Researcher: The surface in question is a mostly helical patch on a putative bacterial oligosaccharide deacetylase, with a hydrophobic middle and charged edges. A 63-residue helical minibinder covers it.

Target: MKGQEFIAGTMFRLIRKMYRIWKSIPMHVMGTITHVSTSDMVAALTFDDGPDPVFTPLLLVILEKYNVHATFFMIGKAAEQHPDLVQKIAQGGHAIGNHSWDHPSFPSITGRERRKQIRASAKAVAPYGQKLFRPPYGHQTVASRIDAILLRYKVIAWDMNACDWEKHDAQWMANRLINRLKPGSIILLHDTLWDIMEKDAKDRVPVLEALDIFLEKVSRQFRFVTIPELLRRGRVQKQNWYVKDHNDW

Starting binder: MSPDLRRRLRRAIERNERYLRDPGVAESLIFILESGKASERVLAMLRRLLRDAKARYERERRR

Modelled complex:
Amino acid sequence: MKGQEFIAGTMFRLIRKMYRIWKSIPMHVMGTITHVSTSDMVAALTFDDGPDPVFTPLLLVILEKYNVHATFFMIGKAAEQHPDLVQKIAQGGHAIGNHSWDHPSFPSITGRERRKQIRASAKAVAPYGQKLFRPPYGHQTVASRIDAILLRYKVIAWDMNACDWEKHDAQWMANRLINRLKPGSIILLHDTLWDIMEKDAKDRVPVLEALDIFLEKVSRQFRFVTIPELLRRGRVQKQNWYVKDHNDW
Amino acid sequence: MSPDLRRRLRRAIERNERYLRDPGVAESLIFILESGKASERVLAMLRRLLRDAKARYERERRR
């Protein structure tokens, strides 16, 4: 009677523990990195869709001004057109990640095509590329994530942005970044736009001005580091990112 | 862009090269300028950033 009730209670506790472990395995292995949990005053600036022969050099001057490092998720086709700029970015101490060859939505193409996209972009930035992948549009399925993992890529998203693919003035975007910045943040920006949904956003001067305002405000309190360094500074945080509308962020 | 403005901006980039930690950035900026593809907003931002680089360098020298 008491022994049977004790054994039943212990078995239920063990079952709950095993269930929590099983639920966490997909996230631990399959999850997309959004930020790092840390008390260190560090964050990562990340820039998608480049390099661009006009706006990327201006961005590099801003990063130089504040002595900060960033991570560039390059489109392989753009990188192939500007190999000297790829080299200059790497030699400046910035990290280079993979943003596919020509920016297709990965759920809309086959696994063979996804792997081709990743490999072609990796070749375009060699030997400087890191094993960091950011899916175009943030669009993912379980299958597309498996393709990146099998090619030994960490899949990197973000936890904040400036909405810089829309038309906003520089102060608005800077305030959005200032108000959201936390230790361990991964910041999504674009040094150029591959897909121009908003014509006025094609001019990147407003977001570069926003970055200058932002860094002037926060760079004495925060160090801006590459993604590889950020991942070493705390506990990596992951979320299940499946096909989603980017407007949720 | 007028040829005179281009010439003045090119000289400004060259004078400010030593204030940059990465001298290769100055070469990229000269390439952008000489292409003739930079908008007036890009050129205005470039001028401001070069002034900021010089001011920063001079502050750091006084330490």

How do they fit together?

Modeller: The binder's second and third helices lie over target V54, P57, L58, V61 and I62. The third also reaches target K65 and the stretch from D203 to D212, while the loop before the second meets target E64. All structures and mutation effects here are computed predictions, with nothing measured.

Researcher: What happens with R41→K and R48→M in the binder's third helix?

Modeller: The mutant is predicted to bind far worse. R41 forms a salt bridge with target D203 and rests against V205 and P206, while R48 pairs with target D212. Lysine is shorter and methionine uncharged, so both pairings may suffer, but the mutant has no reliable placement to inspect. The starting sequence remains the working design.

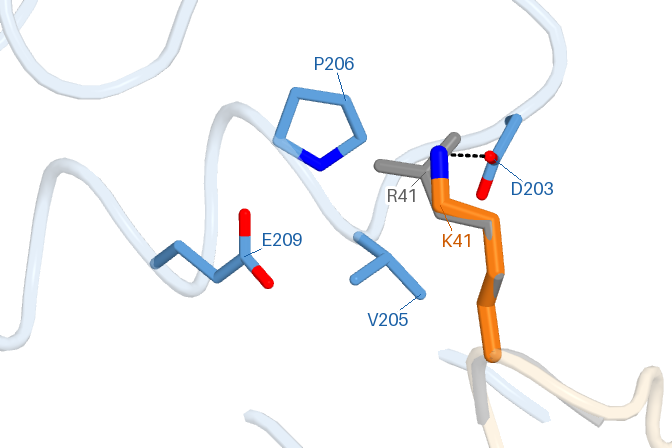
R41→K near target D203, V205, P206 and E209, with the old side chain gray, the new one orange and target residues blue. Each close-up shows one of several predicted models, with close polar atoms joined by dashes; a bond that most other predictions lack is treated as absent in the text.

Researcher: And L46→N, in the same helix?

Modeller: That is expected to hurt badly. Either side chain only grazes target L58, and binder R21 loses touch with target N67, which hardly explains so large a drop. A polar amide may disturb the binder's own hydrophobic packing.

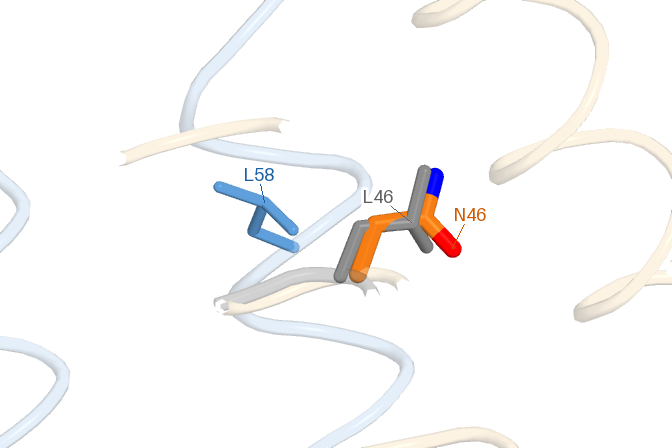
L46→N beside target L58.

Researcher: What about G24→E and V25→T, where the second helix begins?

Modeller: Together they are expected to reduce affinity sharply. E24 gains a salt bridge to target K88, which glycine only brushes, and T25 hydrogen-bonds to target E64. But valine's packing on target V61 disappears, as does that of binder L29. The polar gains apparently fail to repay the lost hydrophobic cover.

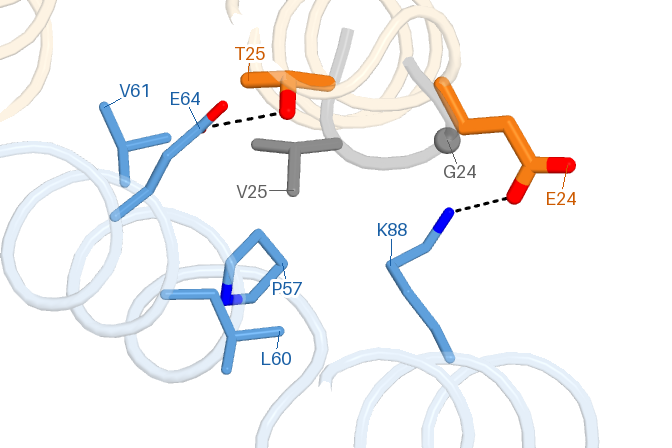
G24→E and V25→T with target P57, L60, V61, E64 and K88.

Researcher: How do L20→Q and D22→N fare in the loop?

Modeller: This mutant is predicted to bind better and becomes the working design. Q20, like leucine, just skims target E64. N22 now packs against E64 and makes a backbone hydrogen bond to it, where aspartate hardly makes contact, and binder S28 gains a hydrogen bond to target K88. Removing a negative charge beside a glutamate plausibly helps, though this pair cannot apportion the credit.

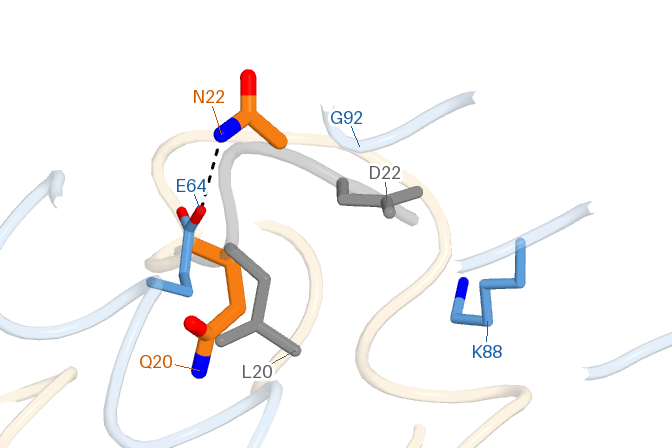
L20→Q and D22→N with target E64, K88 and G92.

Researcher: What of R21→L in the loop, with I32→F in the second helix?

Modeller: A large loss of affinity is predicted. L21 gives up the hydrogen bonds that R21 makes to target E64 and the K65 backbone. I32 nestles against target V54, P57 and L58, whereas F32 keeps only V54, suggesting that a flat ring fits poorly. Either mutation could be responsible.

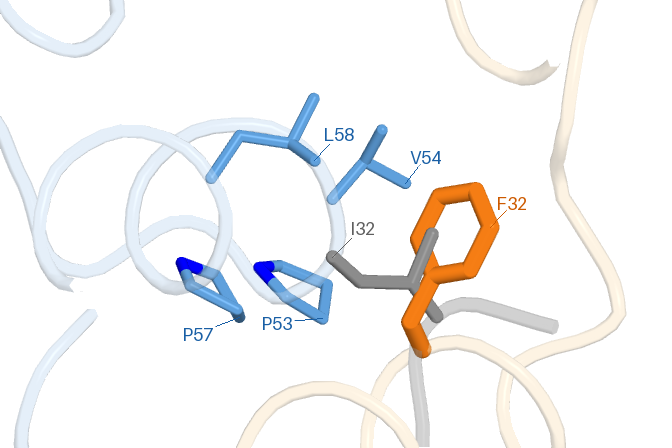
I32→F with target P53, V54, P57 and L58.

Researcher: Does E17→Q, in the first helix, make a difference?

Modeller: It is expected to hurt. Neither residue has a stable contact with the target, yet binder G24 and S28 lose hydrogen bonds to target K88, and M45 leaves target L58. The effect appears indirect, and its cause is unclear.

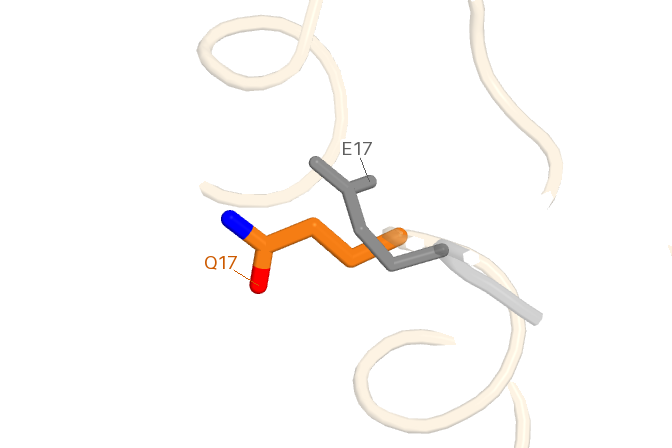
E17→Q, with no target residue close enough to be drawn.

Researcher: Suppose the second helix takes L29→N and I32→T.

Modeller: Predicted binding becomes much worse. L29 covers target V61, and I32 covers V54, P57 and L58. The mutant has no dependable docking position, probably because smaller, polar side chains complement this hydrophobic surface poorly.

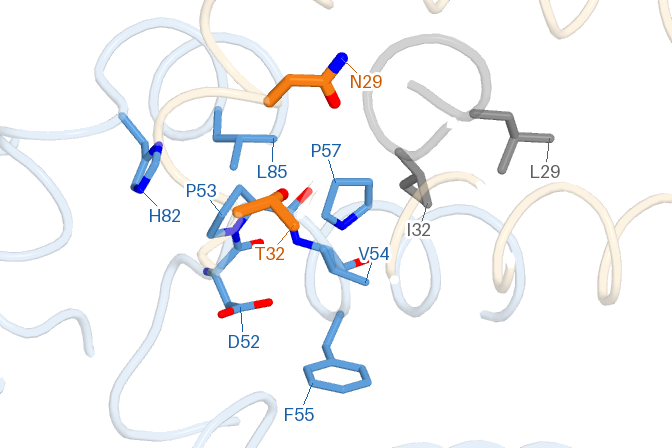
L29→N and I32→T laid onto the working design's pose, near target P53, V54, F55 and P57.

Researcher: What does L49→G do in the third helix?

Modeller: It is expected to reduce affinity greatly, leaving no convincing bound arrangement. L49 sits against target V61 and I62. Glycine has no side chain to fill that space and also tends to destabilize helices.

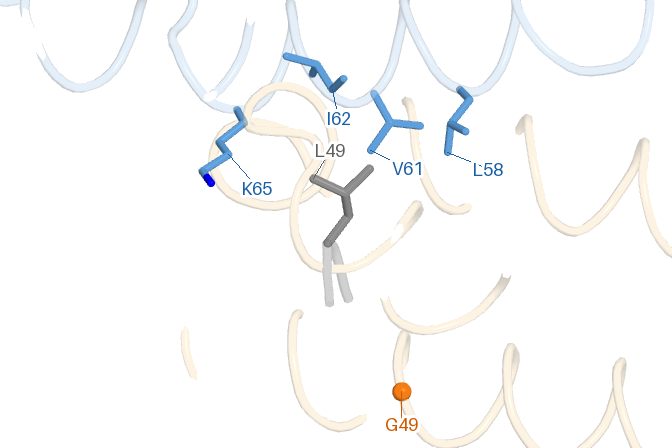
L49→G laid onto the working design's pose, near target L58, V61, I62 and K65.

Researcher: And L49→Y?

Modeller: Tyrosine is also predicted to bind far worse. It keeps target V61 but trades I62 for K65, and the salt bridges from binder R48 to target D212 and binder D52 to target K65 vanish. Taken with glycine, this suggests a space suited to leucine's size and shape.

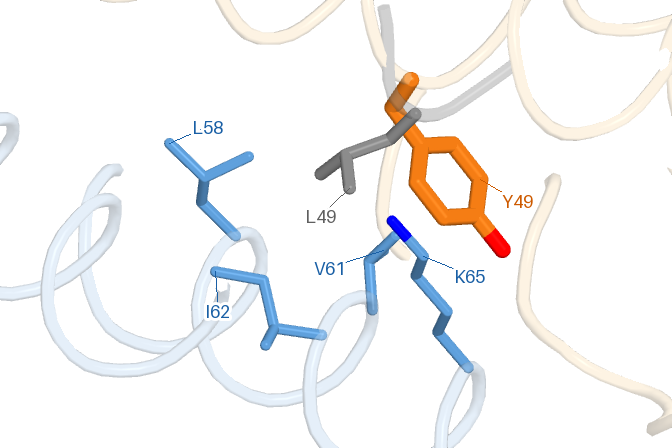
L49→Y with target L58, V61, I62 and K65.

Researcher: What comes of R21→D with V25→M?

Modeller: The pair is expected to enhance affinity, so the working design takes both. V25 touches target V61 and E64, while the longer, flexible methionine reaches P57, L60 and K88. Binder L29 also gains target P57. D21 keeps a backbone hydrogen bond to target E64, but loses the one to K65 and puts like charges together. Broader hydrophobic packing may outweigh that repulsion.

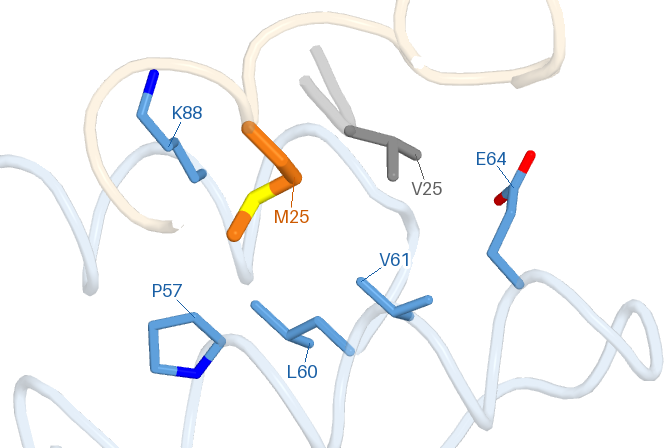
V25→M with target P57, L60, V61, E64 and K88.

Researcher: How about E27→Y in the second helix and R48→L in the third?

Modeller: They are expected to hurt considerably. E27 has no lasting target contact, and tyrosine merely brushes target D84. L48 escapes arginine's like-charge neighbor, target K65, but forfeits the D212 salt bridge and finds no replacement. That loss is a plausible cause, though position 48 is not changed alone.

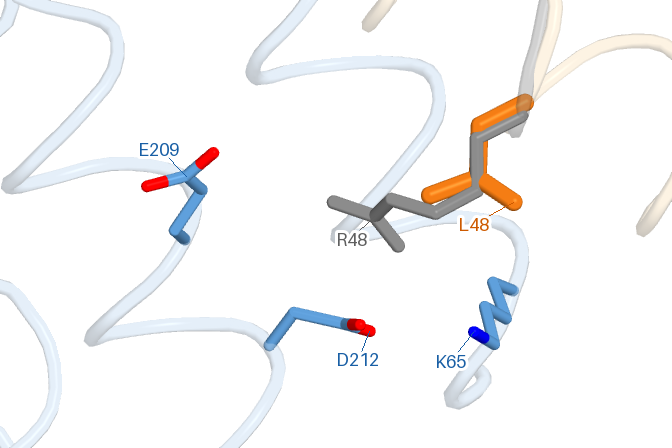
R48→L with target K65, E209 and D212.

Researcher: What does Q20→F bring to the loop?

Modeller: Predicted binding is about the same, and the working design keeps glutamine. Q20 leans on target E64, while phenylalanine packs against V61 instead. Binder N22 picks up target K88 as M25 loses P57, so the gains and losses may cancel.

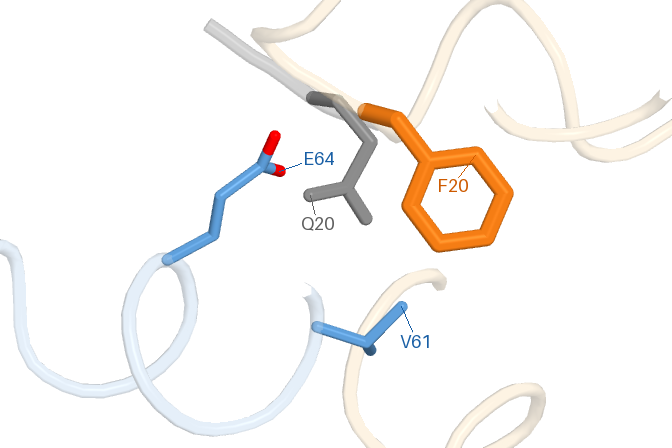
Q20→F with target V61 and E64.

Researcher: And D21→R, restoring the original residue?

Modeller: That is expected to help, and it joins the working design. Arginine keeps the backbone hydrogen bond to target E64 and replaces repulsion with a salt bridge. It also packs against E64 and N67 and hydrogen-bonds to N67. With arginine back, V25→M is the only difference from the design that precedes the R21→D and V25→M pair, so methionine earns credit for a predicted gain of its own.

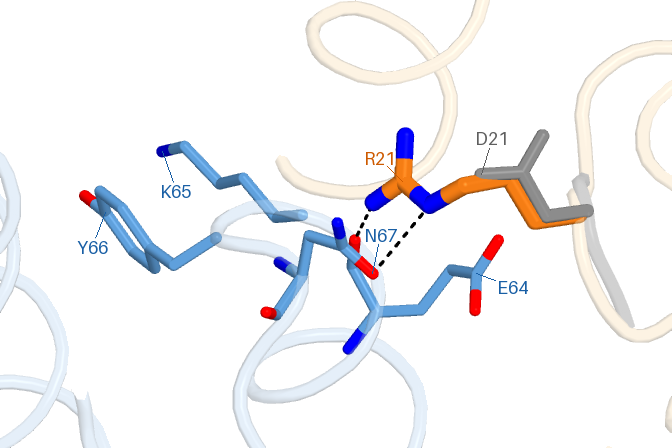
D21→R with target E64, K65, Y66 and N67.

Researcher: What if Q20→L restores the original residue next door?

Modeller: The mutant is predicted to bind worse. Glutamine's packing on target E64 gives way to glancing contact with V61 and E64, and binder R21 loses its E64 salt bridge and N67 packing. Since phenylalanine is tolerated, hydrophobicity alone is unlikely to be the problem. Leucine may support the loop's position less well.

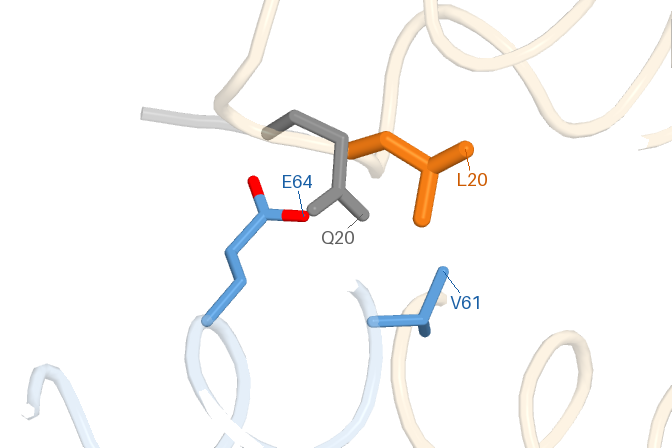
Q20→L with target V61 and E64.

Researcher: And Q20→L with S39→N, in the loop before the third helix?

Modeller: Again, reduced affinity is expected. L20 packs on target V61 this time, but binder R21 and N22 lose their salt bridge and hydrogen bond, respectively, to target E64. N39 only grazes target D203, where serine has no steady contact, and offers no evident rescue.

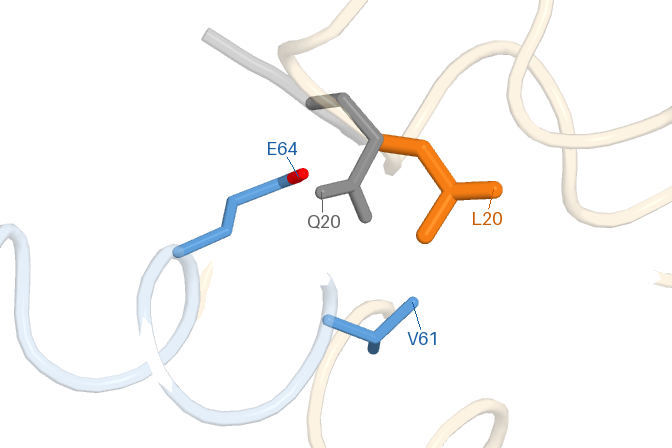
Q20→L, from the mutant also carrying S39→N, with target V61 and E64.

Researcher: What about Q20→L with L9→V in the first helix?

Modeller: This mutant is predicted to bind much worse. L20 makes only light contact with target V61 and E64, and the same R21 and N22 links to E64 go. Position 9 stays off the interface with either residue. The drop exceeds that of Q20→L alone, perhaps because valine, a poorer helix former, weakens the binder's fold.

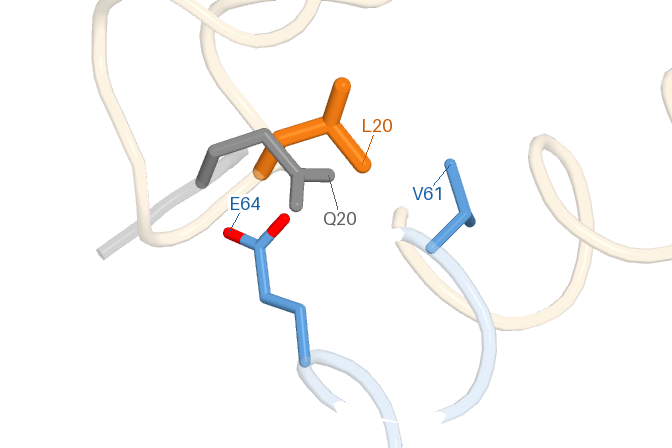
Q20→L, from the mutant also carrying L9→V, with target V61 and E64.

Researcher: How do R21→F and R41→H turn out?

Modeller: They are expected to reduce affinity steeply. F21 scarcely meets target E64, giving up arginine's salt bridge and hydrogen bonds around E64 and N67. H41 still packs on target V205 and P206, but the D203 salt bridge becomes a hydrogen bond. Both acidic sites lose a positive partner, and the costs cannot be separated.

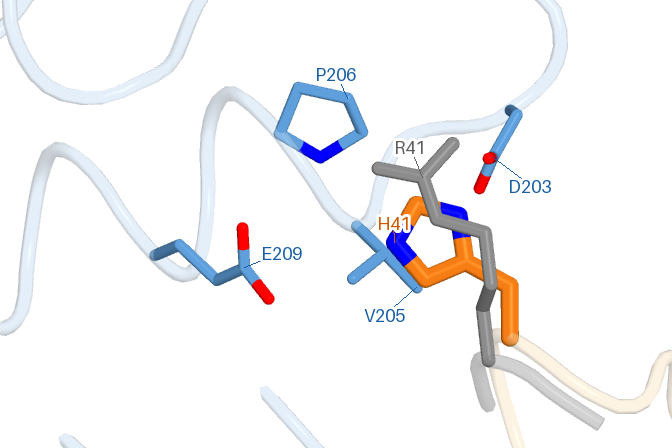
R41→H with target D203, V205, P206 and E209.

Researcher: And I32→W with R56→N, late in the third helix?

Modeller: Far worse binding is predicted, with no trustworthy placement on the target. Binder R56 only skirts target E64 and K65, whereas I32 fits against V54, P57 and L58. Tryptophan may be too bulky there, although R56→N could contribute.

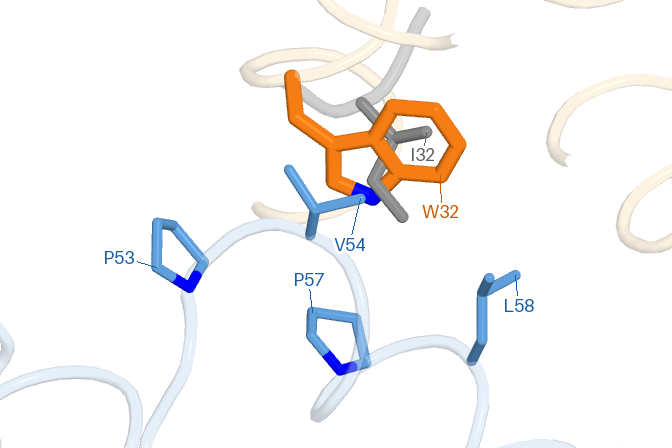
I32→W with target P53, V54, P57 and L58.

Researcher: Which design comes out best overall?

Modeller: The one carrying L20→Q, D22→N and V25→M, with R21 restored. It is predicted to bind far better than the start, and its modelled interface is confident.

Final binder: MSPDLRRRLRRAIERNERYQRNPGMAESLIFILESGKASERVLAMLRRLLRDAKARYERERRR

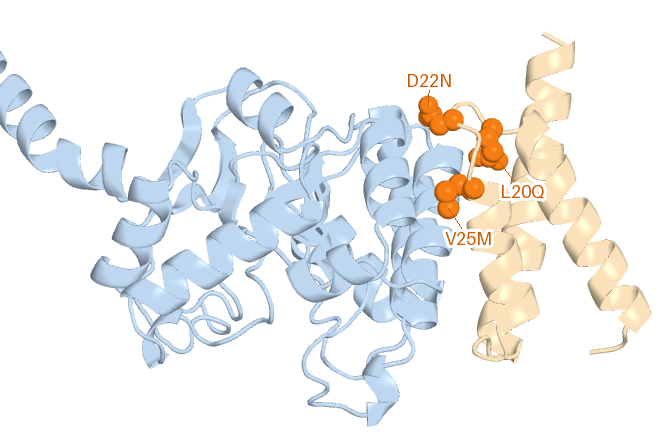
The whole final complex, with the target pale blue, the binder pale orange and side chains that differ from the start as orange spheres.

Researcher: So what does this target want from a binder?

Modeller: The predictions favor close-fitting, nonaromatic hydrophobic side chains in the middle. Binder M25 reaches target P57, L60 and K88, L29 covers P57 and V61, I32 meets V54, P57 and L58, L46 touches L58, and L49 sits on V61 and I62. Binder F31, V42 and M45 extend the packing, though no mutant probes them.

At the edges, they favor complementary charges: binder R21 for target E64, R41 for D203, R48 for D212 and D52 for K65. Only R21 is supported by a single mutation, while the R41 and R48 evidence comes from pairs and D52 is untested. Beside target E64, the favored loop has neutral N22 and glutamine at 20, with phenylalanine there about equal.

The predictions argue against polar substitutions in the hydrophobic middle, glycine or tyrosine at binder position 49, leucine at 20 and aspartate at 21. Aromatic rings at 32 also look unfavorable, though they appear only in paired mutations. Even binder L9 and E17, away from the interface, seem best left as they are.